# Side-chain swaps in a minibinder designed against FlgN

The target was the flagellar biosynthesis protein FlgN from Enterobacterales.

Target sequence: MKTENFSSILNKLHSALIELEALLIEEVSQLRKVQINPVSLQIISDNKKQLLSTISHYDEMRKQLEVTLKITAPYKNNPRIATSWEEIVKKIKISNELNNKVAGLLALHMEKSDRLNKLVKKSGSMIPTYGANGQTETASSGKVYNLSV

Starting binder sequence: DDDDDDDDDDDDELIKLFLKKLKHLPLDQLIKFVSILVDFLEEAIKDDDDDDDDDEENKEKLKMYKQVLKVLIKQKKN

Structure prediction before any mutation:
């Protein structure tokens, strides 16, 4: 059987991944708000960094024990260990999906904000004051055109 | 359960690649996003110089968001 040290490492990995999932869920929630709070996002980012260090530490310990014990994921020779590993893999998949959603939401917010900044910088001169054809063209109008037609 | 991801022997790479993605990719985007917010607040403060009721709130946000940006940049370097 595997040593209790290996199971303890998997338990610590699983606990840290539970906390990471909760942080990612909160990050998605913050990014869905009408008004984005960068302070909340920075606090979440800071907490994620600490959890990632913890996960990295126990993952390295897991890999070291794999070599010593001559076992390999998914640990099918030990059902208890295999079940613990399966839960870890599920948490990683969930967190990866949440992280992709965070990245998508951030990209959307950056695109909207960048467009608005460019409009403000061009200032009131730019207002697309018409949809149609002003003069027409009106621009384009034109055709219109124009119509102008 | 892990049918969609049958590369279980990639565990040395799976967790490591996942951790690397989480550390860098969303952090880069967040830094860029906060930078855009800072730029927006700076423009709003400049244009609002005749009407200052909201200026103090925007100045406080600007100071706070600049500090957030500094913290995030330090996180990336670590």
């Amino acid at each position: 059987m595997k040593t209790e040290n290996f199971s303890s490492i998997l338990n610590k990995l699983h606990s840290a991944l539970i906390e990471l999932e909760a942080l990612l869920i909160e990050e998605v929630s913050q990014l869905r708000k009408v008004q984005i709070n960068p302070v909340s996002l920075q606090i979440i980012s800071d907490n994620k960094k600490q959890l990632l260090s913890t996960i990295s530490h126990y993952d390295e310990m897991r890999k070291q024990l794999e070599v010593t014990l001559k076992i390999t994921a998914p640990y099918k020779n030990n059902p208890r260990i295999a079940t613990s590993w399966e839960e870890i893999v599920k948490k990683i998949k969930i967190s990866n999906e949440l992280n992709n959603k965070v990245a998508g939401l951030l990209a959307l917010h950056m695109e909207k904000s960048d467009r608005l900044n460019k409009l403000v910088k061009k200032s009131g001169s730019m207002i697309p004051t018409y949809g149609a054809n002003g003069q027409t063209e009106t621009a384009s109008s034109g055709k219109v055109y124009n119509l102008s037609v | 359960d892990d049918d969609d991801d049958d590369d279980d022997d990639d565990d040395d790479e799976l967790i490591k690649l996942f951790l690397k993605k989480l550390k860098h990719l969303p952090l880069d985007q967040l830094i860029k996003f906060v930078s855009i917010l800072v730029d927006f607040l700076e423009e709003a403060i400049k244009d609002d110089d005749d009407d200052d009721d909201d200026d103090e709130e925007n100045k406080e946000k600007l100071k706070m968001y600049k500090q957030v940006l500094k913290v995030l940049i330090k996180q990336k370097k670590n």

None of these binders was made or assayed, so all structures and binding effects described here are computed predictions.

## 1. Binder positions 2, 9 and 78

The first step changed aspartate 2 to glutamine, aspartate 9 to serine and asparagine 78 to tyrosine, and the variant ranked about level with the starting design. All three positions lay in binder loops. Asn78 had only grazed target Lys49, and none of the new side chains held a stable contact. The swaps were not kept.

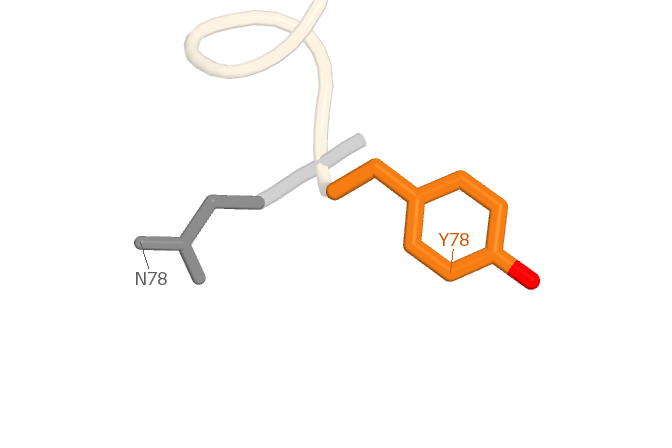
Asparagine 78 to tyrosine, with the old side chain in gray and the new in orange; target residues, blue in other close-ups, are too distant to appear. In every panel, a dashed line is a polar contact in that particular model; the text counts only contacts that most of the models share.

## 2. Binder positions 15, 22 and 33

Changing isoleucine 15 to histidine, leucine 22 to threonine and phenylalanine 33 to lysine caused a large predicted loss. On the binder's second helix, Ile15 had rested against target Asp59, Trp85 and Ile92, Leu22 against Leu20, Leu52 and Asn99, and Phe33 against Ile36, Leu106, His109 and Met110. The variant could not be placed reliably on the target. Putting polar groups into these largely nonpolar sites was the likely cause, although no single swap could be blamed.

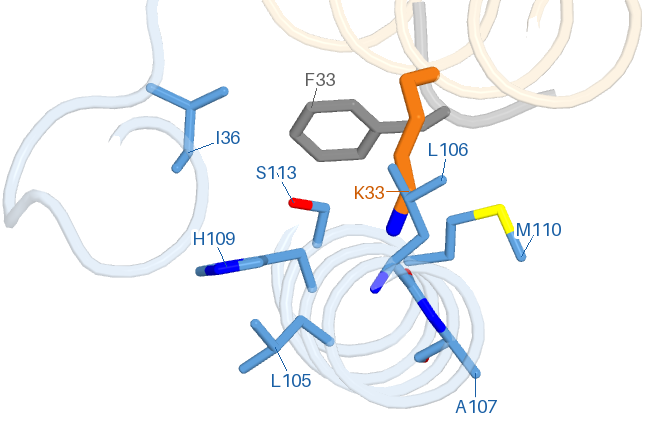
Phenylalanine 33 to lysine, overlaid on the earlier pose, near target Ile36, Leu106, His109 and Met110.

## 3. Binder position 12

With aspartate 12 changed to leucine, predicted affinity fell. Asp12, in the second helix, had formed a salt bridge with target Arg62 while lying near the like-charged Glu66. Leucine lay against target Ala73 and Trp85 instead, and binder Leu19 lost contact with target Ser56. The salt bridge was apparently worth more than the new packing and the relief of repulsion, so aspartate stayed.

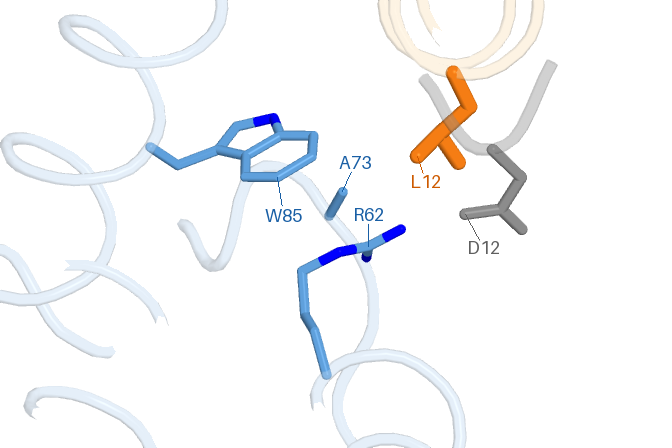
Aspartate 12 to leucine, with target Arg62, Ala73 and Trp85.

## 4. Binder positions 37, 47 and 75

Swapping leucine 37 to isoleucine, aspartate 47 to asparagine and glutamine 75 to asparagine made little difference in silico. Ile37 and Asn47 only brushed target Ser113 and Val120, respectively. In the binder's third helix, the shorter amide at position 75 traded a hydrogen bond to target Ser45 for one to Asp46 and leaned on Lys49. These exchanges seemed roughly even, and the starting design was retained.

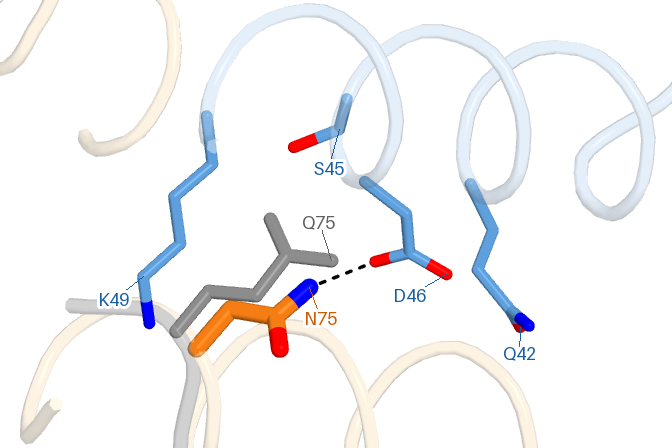
Glutamine 75 to asparagine, with target Gln42, Ser45, Asp46 and Lys49.

## 5. Binder positions 1, 21 and 72

A variant carrying aspartate 1 to tyrosine, lysine 21 to isoleucine and leucine 72 to aspartate ranked far lower. Asp1 had made no lasting contact, but Lys21 had hydrogen-bonded to target Asn96 and Asn100, and Leu72 had packed against target Gln42. Isoleucine cannot donate side-chain hydrogen bonds, and aspartate replaced a nonpolar surface with a charge. Either could have contributed, but the modelled complex was too uncertain to show how.

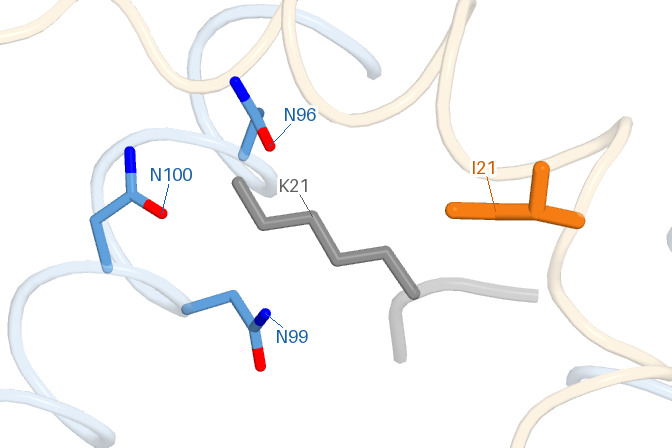
Lysine 21 to isoleucine, overlaid on the earlier pose, with target Asn96, Asn99 and Asn100.

## 6. Binder positions 5, 9 and 64

Predicted affinity held steady when aspartate 5 was changed to threonine, aspartate 9 to glutamate and methionine 64 to leucine. Positions 5 and 9 remained without a settled partner on the target. In the third helix, Leu64 covered target Val39 as methionine had, suggesting that either medium-sized nonpolar side chain could serve. None of the swaps was carried forward.

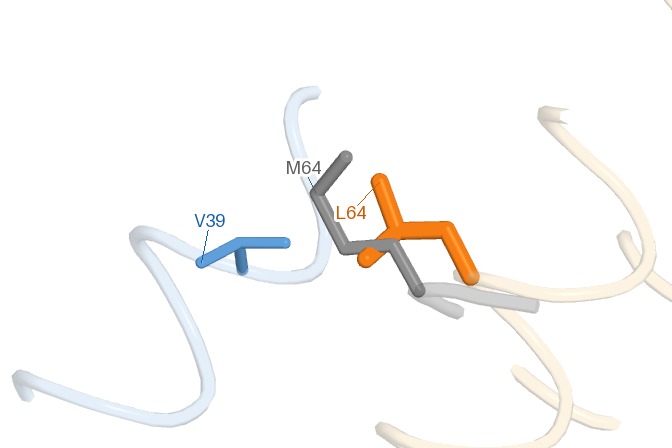
Methionine 64 to leucine, beside target Val39.

## 7. Binder position 37

The swap of leucine 37 to phenylalanine underperformed in silico. Leu37, in the second helix, had made glancing contact with target Pro38 and Ser113, whereas the larger ring found no consistent partner. So small a change in contacts did not clearly explain the loss, though the rigid ring may have fitted this edge of the interface poorly.

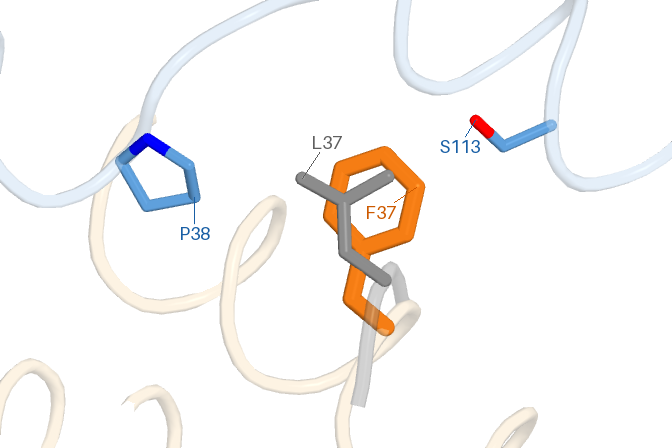
Leucine 37 to phenylalanine, with target Pro38 and Ser113.

## 8. Binder position 72

Changing leucine 72 to asparagine sharply lowered predicted affinity. Leucine had packed against target Gln42, and without it no dependable binding arrangement emerged. Because even a neutral polar residue had this effect, the aspartate in step 5 might have been enough to explain that loss. Leu72 probably supplied nonpolar packing needed to seat the third helix, whether against the target or the rest of the binder.

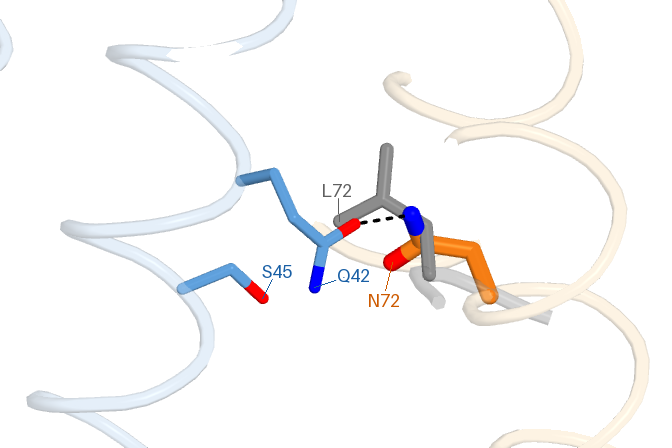
Leucine 72 to asparagine, with target Gln42 and Ser45.

## 9. Binder position 36

The swap of isoleucine 36 to lysine produced a predicted gain. Binder Ile36, in the second helix, had rested on target Met110 and Ser113. The longer, positively charged lysine reached target Asp114 and formed a salt bridge, a plausible contributor to the gain. This variant became the best design so far.

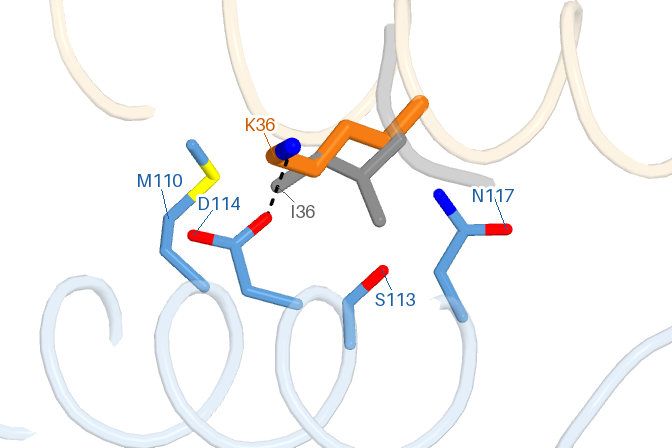
Isoleucine 36 to lysine, with target Met110, Ser113, Asp114 and Asn117.

## 10. Binder position 36

Changing lysine 36 to leucine left the ranking about the same. Leucine gave up the salt bridge to target Asp114 and returned to Met110 and Ser113, the partners of the original isoleucine. The bridge was therefore dispensable, and contacts alone did not explain the pattern. Lysine and leucine may both suit a helix better than the beta-branched isoleucine. Lys36 was retained.

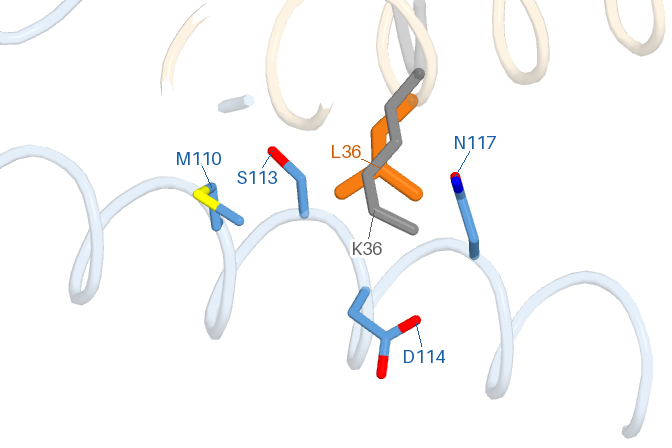
Lysine 36 to leucine, with target Met110, Ser113, Asp114 and Asn117.

## 11. Binder position 30

Leucine 30 to glutamate ranked lower than the best design so far. Leu30, in the second helix, had packed against target Leu41 and Leu106. Glutamate kept Leu106 but lost Leu41 and brought its negative charge near target Glu27. Binder Phe40 and Leu72 also lost contact with target Asn117 and Gln42, respectively. Repulsion and poorer nonpolar packing probably both counted against the swap.

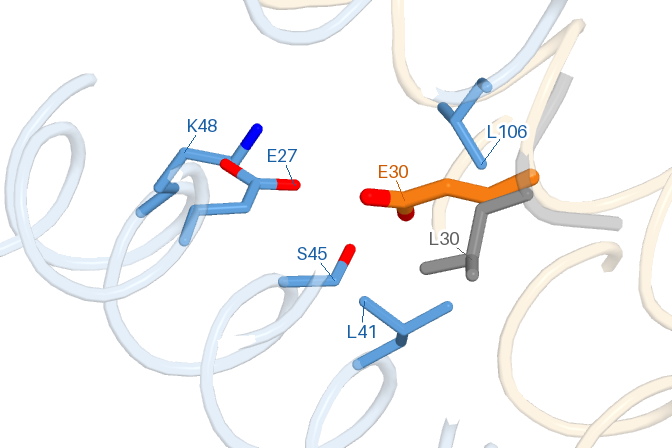
Leucine 30 to glutamate, with target Glu27, Leu41 and Leu106.

## 12. Binder positions 14, 29 and 40

Together, leucine 14 to isoleucine, glutamine 29 to arginine and phenylalanine 40 to tryptophan gave no clear predicted gain or loss. Ile14 added target Trp85 to existing contacts with Val89 and Ile92. Arg29 preserved the hydrogen bond to the backbone of target Ala103 and also reached Ala107. Trp40 met target Asn117 and Tyr145, as phenylalanine had. These second-helix swaps largely reproduced existing interactions and were not adopted.

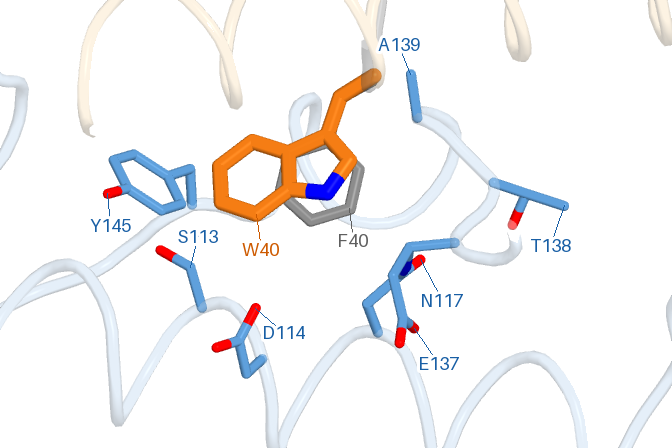
Phenylalanine 40 to tryptophan, with target Ser113, Asp114, Asn117 and Tyr145.

## 13. Binder positions 6, 14 and 26

A variant with aspartate 6 to leucine, leucine 14 to isoleucine and proline 26 to threonine outperformed the best design so far in silico. In the first helix, Leu6 packed against target Asn96, where aspartate had been unengaged. Ile14 exchanged target Val89 for Trp85 while keeping Ile92. Thr26 lay against target Val102 and Ala103, whereas proline had contacted Asn99.

Removing a proline may have eased strain in the second helix, and Leu6 added nonpolar surface, but neither was tried alone. Ile14 had brought no evident benefit in the combination of step 12. All three swaps were carried forward.

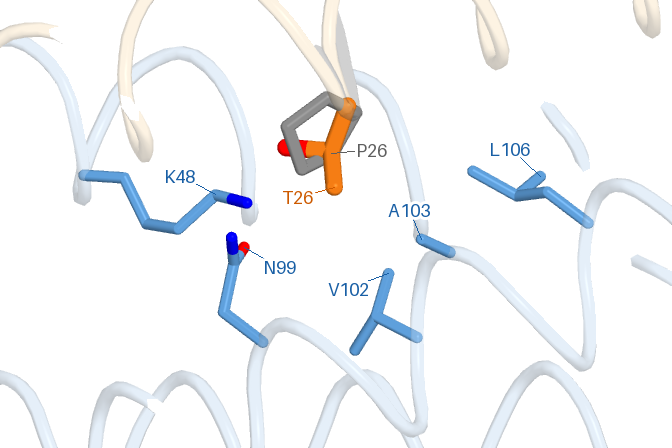
Proline 26 to threonine, with target Lys48, Asn99, Val102 and Ala103.

## 14. Binder position 75

Predicted affinity fell with the swap of glutamine 75 to arginine. In the best design so far, Gln75 hydrogen-bonded to target Ser45 and Asp46. Arginine formed a salt bridge with Asp46 and stayed against Lys49 but lost Ser45. Since asparagine had also given up Ser45 in step 4 without an evident penalty, arginine's bulk or its positive charge beside Lys49 seemed a likelier cause. Glutamine was kept.

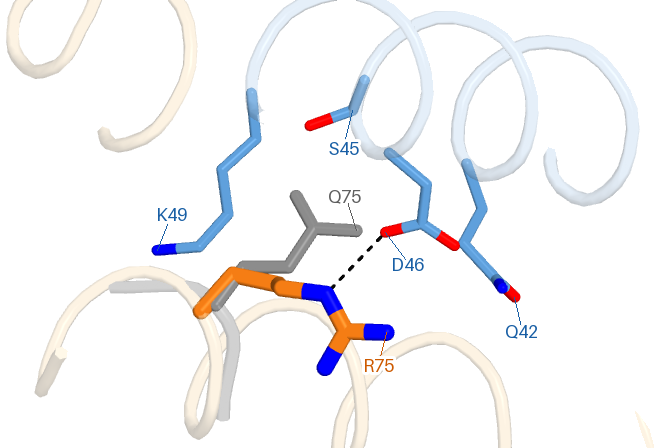
Glutamine 75 to arginine, with target Gln42, Ser45, Asp46 and Lys49.

## 15. Binder position 23

Lysine 23 to arginine performed about as well in silico as the best design so far. Lys23, in the second helix, had lain against target Leu52, which arginine only skimmed, while binder Leu22 picked up target Lys48. The swap preserved the charge and appeared to alter little else, so lysine stayed.

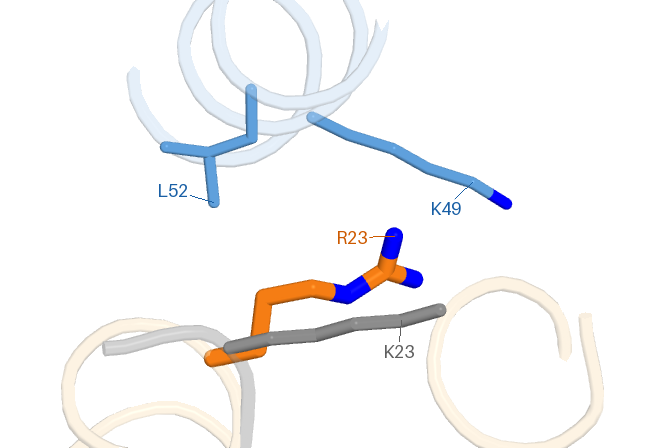
Lysine 23 to arginine, with target Lys49 and Leu52.

## 16. Binder positions 11, 37 and 47

Changing aspartate 11 to glutamate, leucine 37 to glutamate and aspartate 47 to glutamine raised predicted affinity. All three second-helix positions had previously made only marginal contact. Glu11 now hydrogen-bonded to target Trp85, Glu37 hydrogen-bonded to target Ser113, and Gln47 packed against target Val120. Added reach at positions 11 and 47 and a hydrogen-bond acceptor at 37 probably suited these peripheral sites, although their individual contributions were not separated. All three swaps were kept.

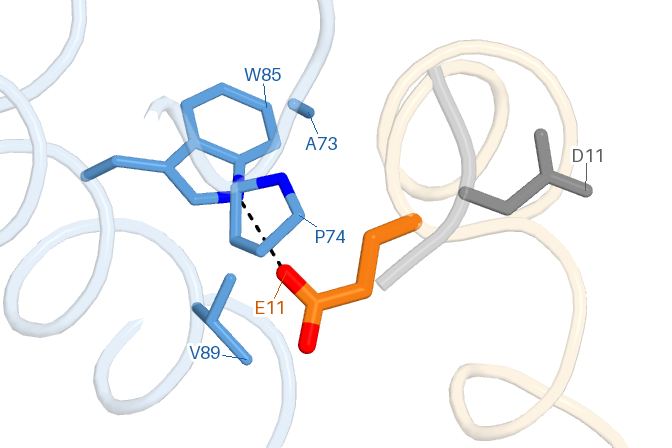
Aspartate 11 to glutamate, with target Ala73, Pro74, Trp85 and Val89.

## The best design and the target's preferences

The design from step 16, which also carried the swaps from steps 9 and 13, was the best overall. It ranked far higher than the starting design, and its interface was predicted with confidence.

Final binder sequence: DDDDDLDDDDEDEIIKLFLKKLKHLTLDQLIKFVSKEVDFLEEAIKQDDDDDDDDEENKEKLKMYKQVLKVLIKQKKN

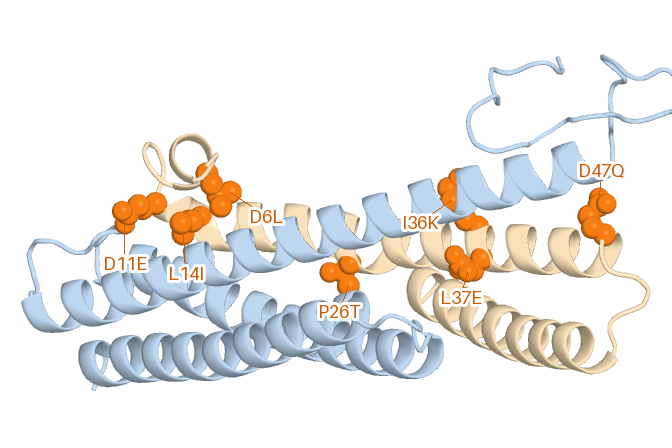
The final complex, with the target in pale blue, the binder in pale orange and side chains that differ from the start as orange spheres.

The predictions favored a nonpolar face along the binder's second helix. Ile15, Phe18, Leu19 and Leu22 covered the target surface around Leu20, Leu52, Trp85 and Ile92, while Leu30 and Phe33 covered the region around Leu41, Leu106 and Met110. Positions 15, 22 and 33 were changed only as a group, and 18 and 19 were never varied. On the third helix, leucine was strongly preferred to asparagine at position 72, against target Gln42, and position 64 appeared to accept methionine or leucine against Val39.

Around this face, the predictions favored an acidic residue at binder position 12 for target Arg62, lysine or leucine at 36, and an amide at 75 near target Ser45 and Asp46. Lys21 retained its hydrogen bonds to target Asn96 and Asn100, though its value was never isolated. Leu6, Ile14 and Thr26 were favored as one group, and Glu11, Glu37 and Gln47 as another.

The changes to avoid, according to the predictions, were polar or charged residues in the nonpolar face or at binder position 72, a negative charge at 30 near target Glu27, leucine in place of the salt-bridging Asp12, phenylalanine at 37 and arginine at 75.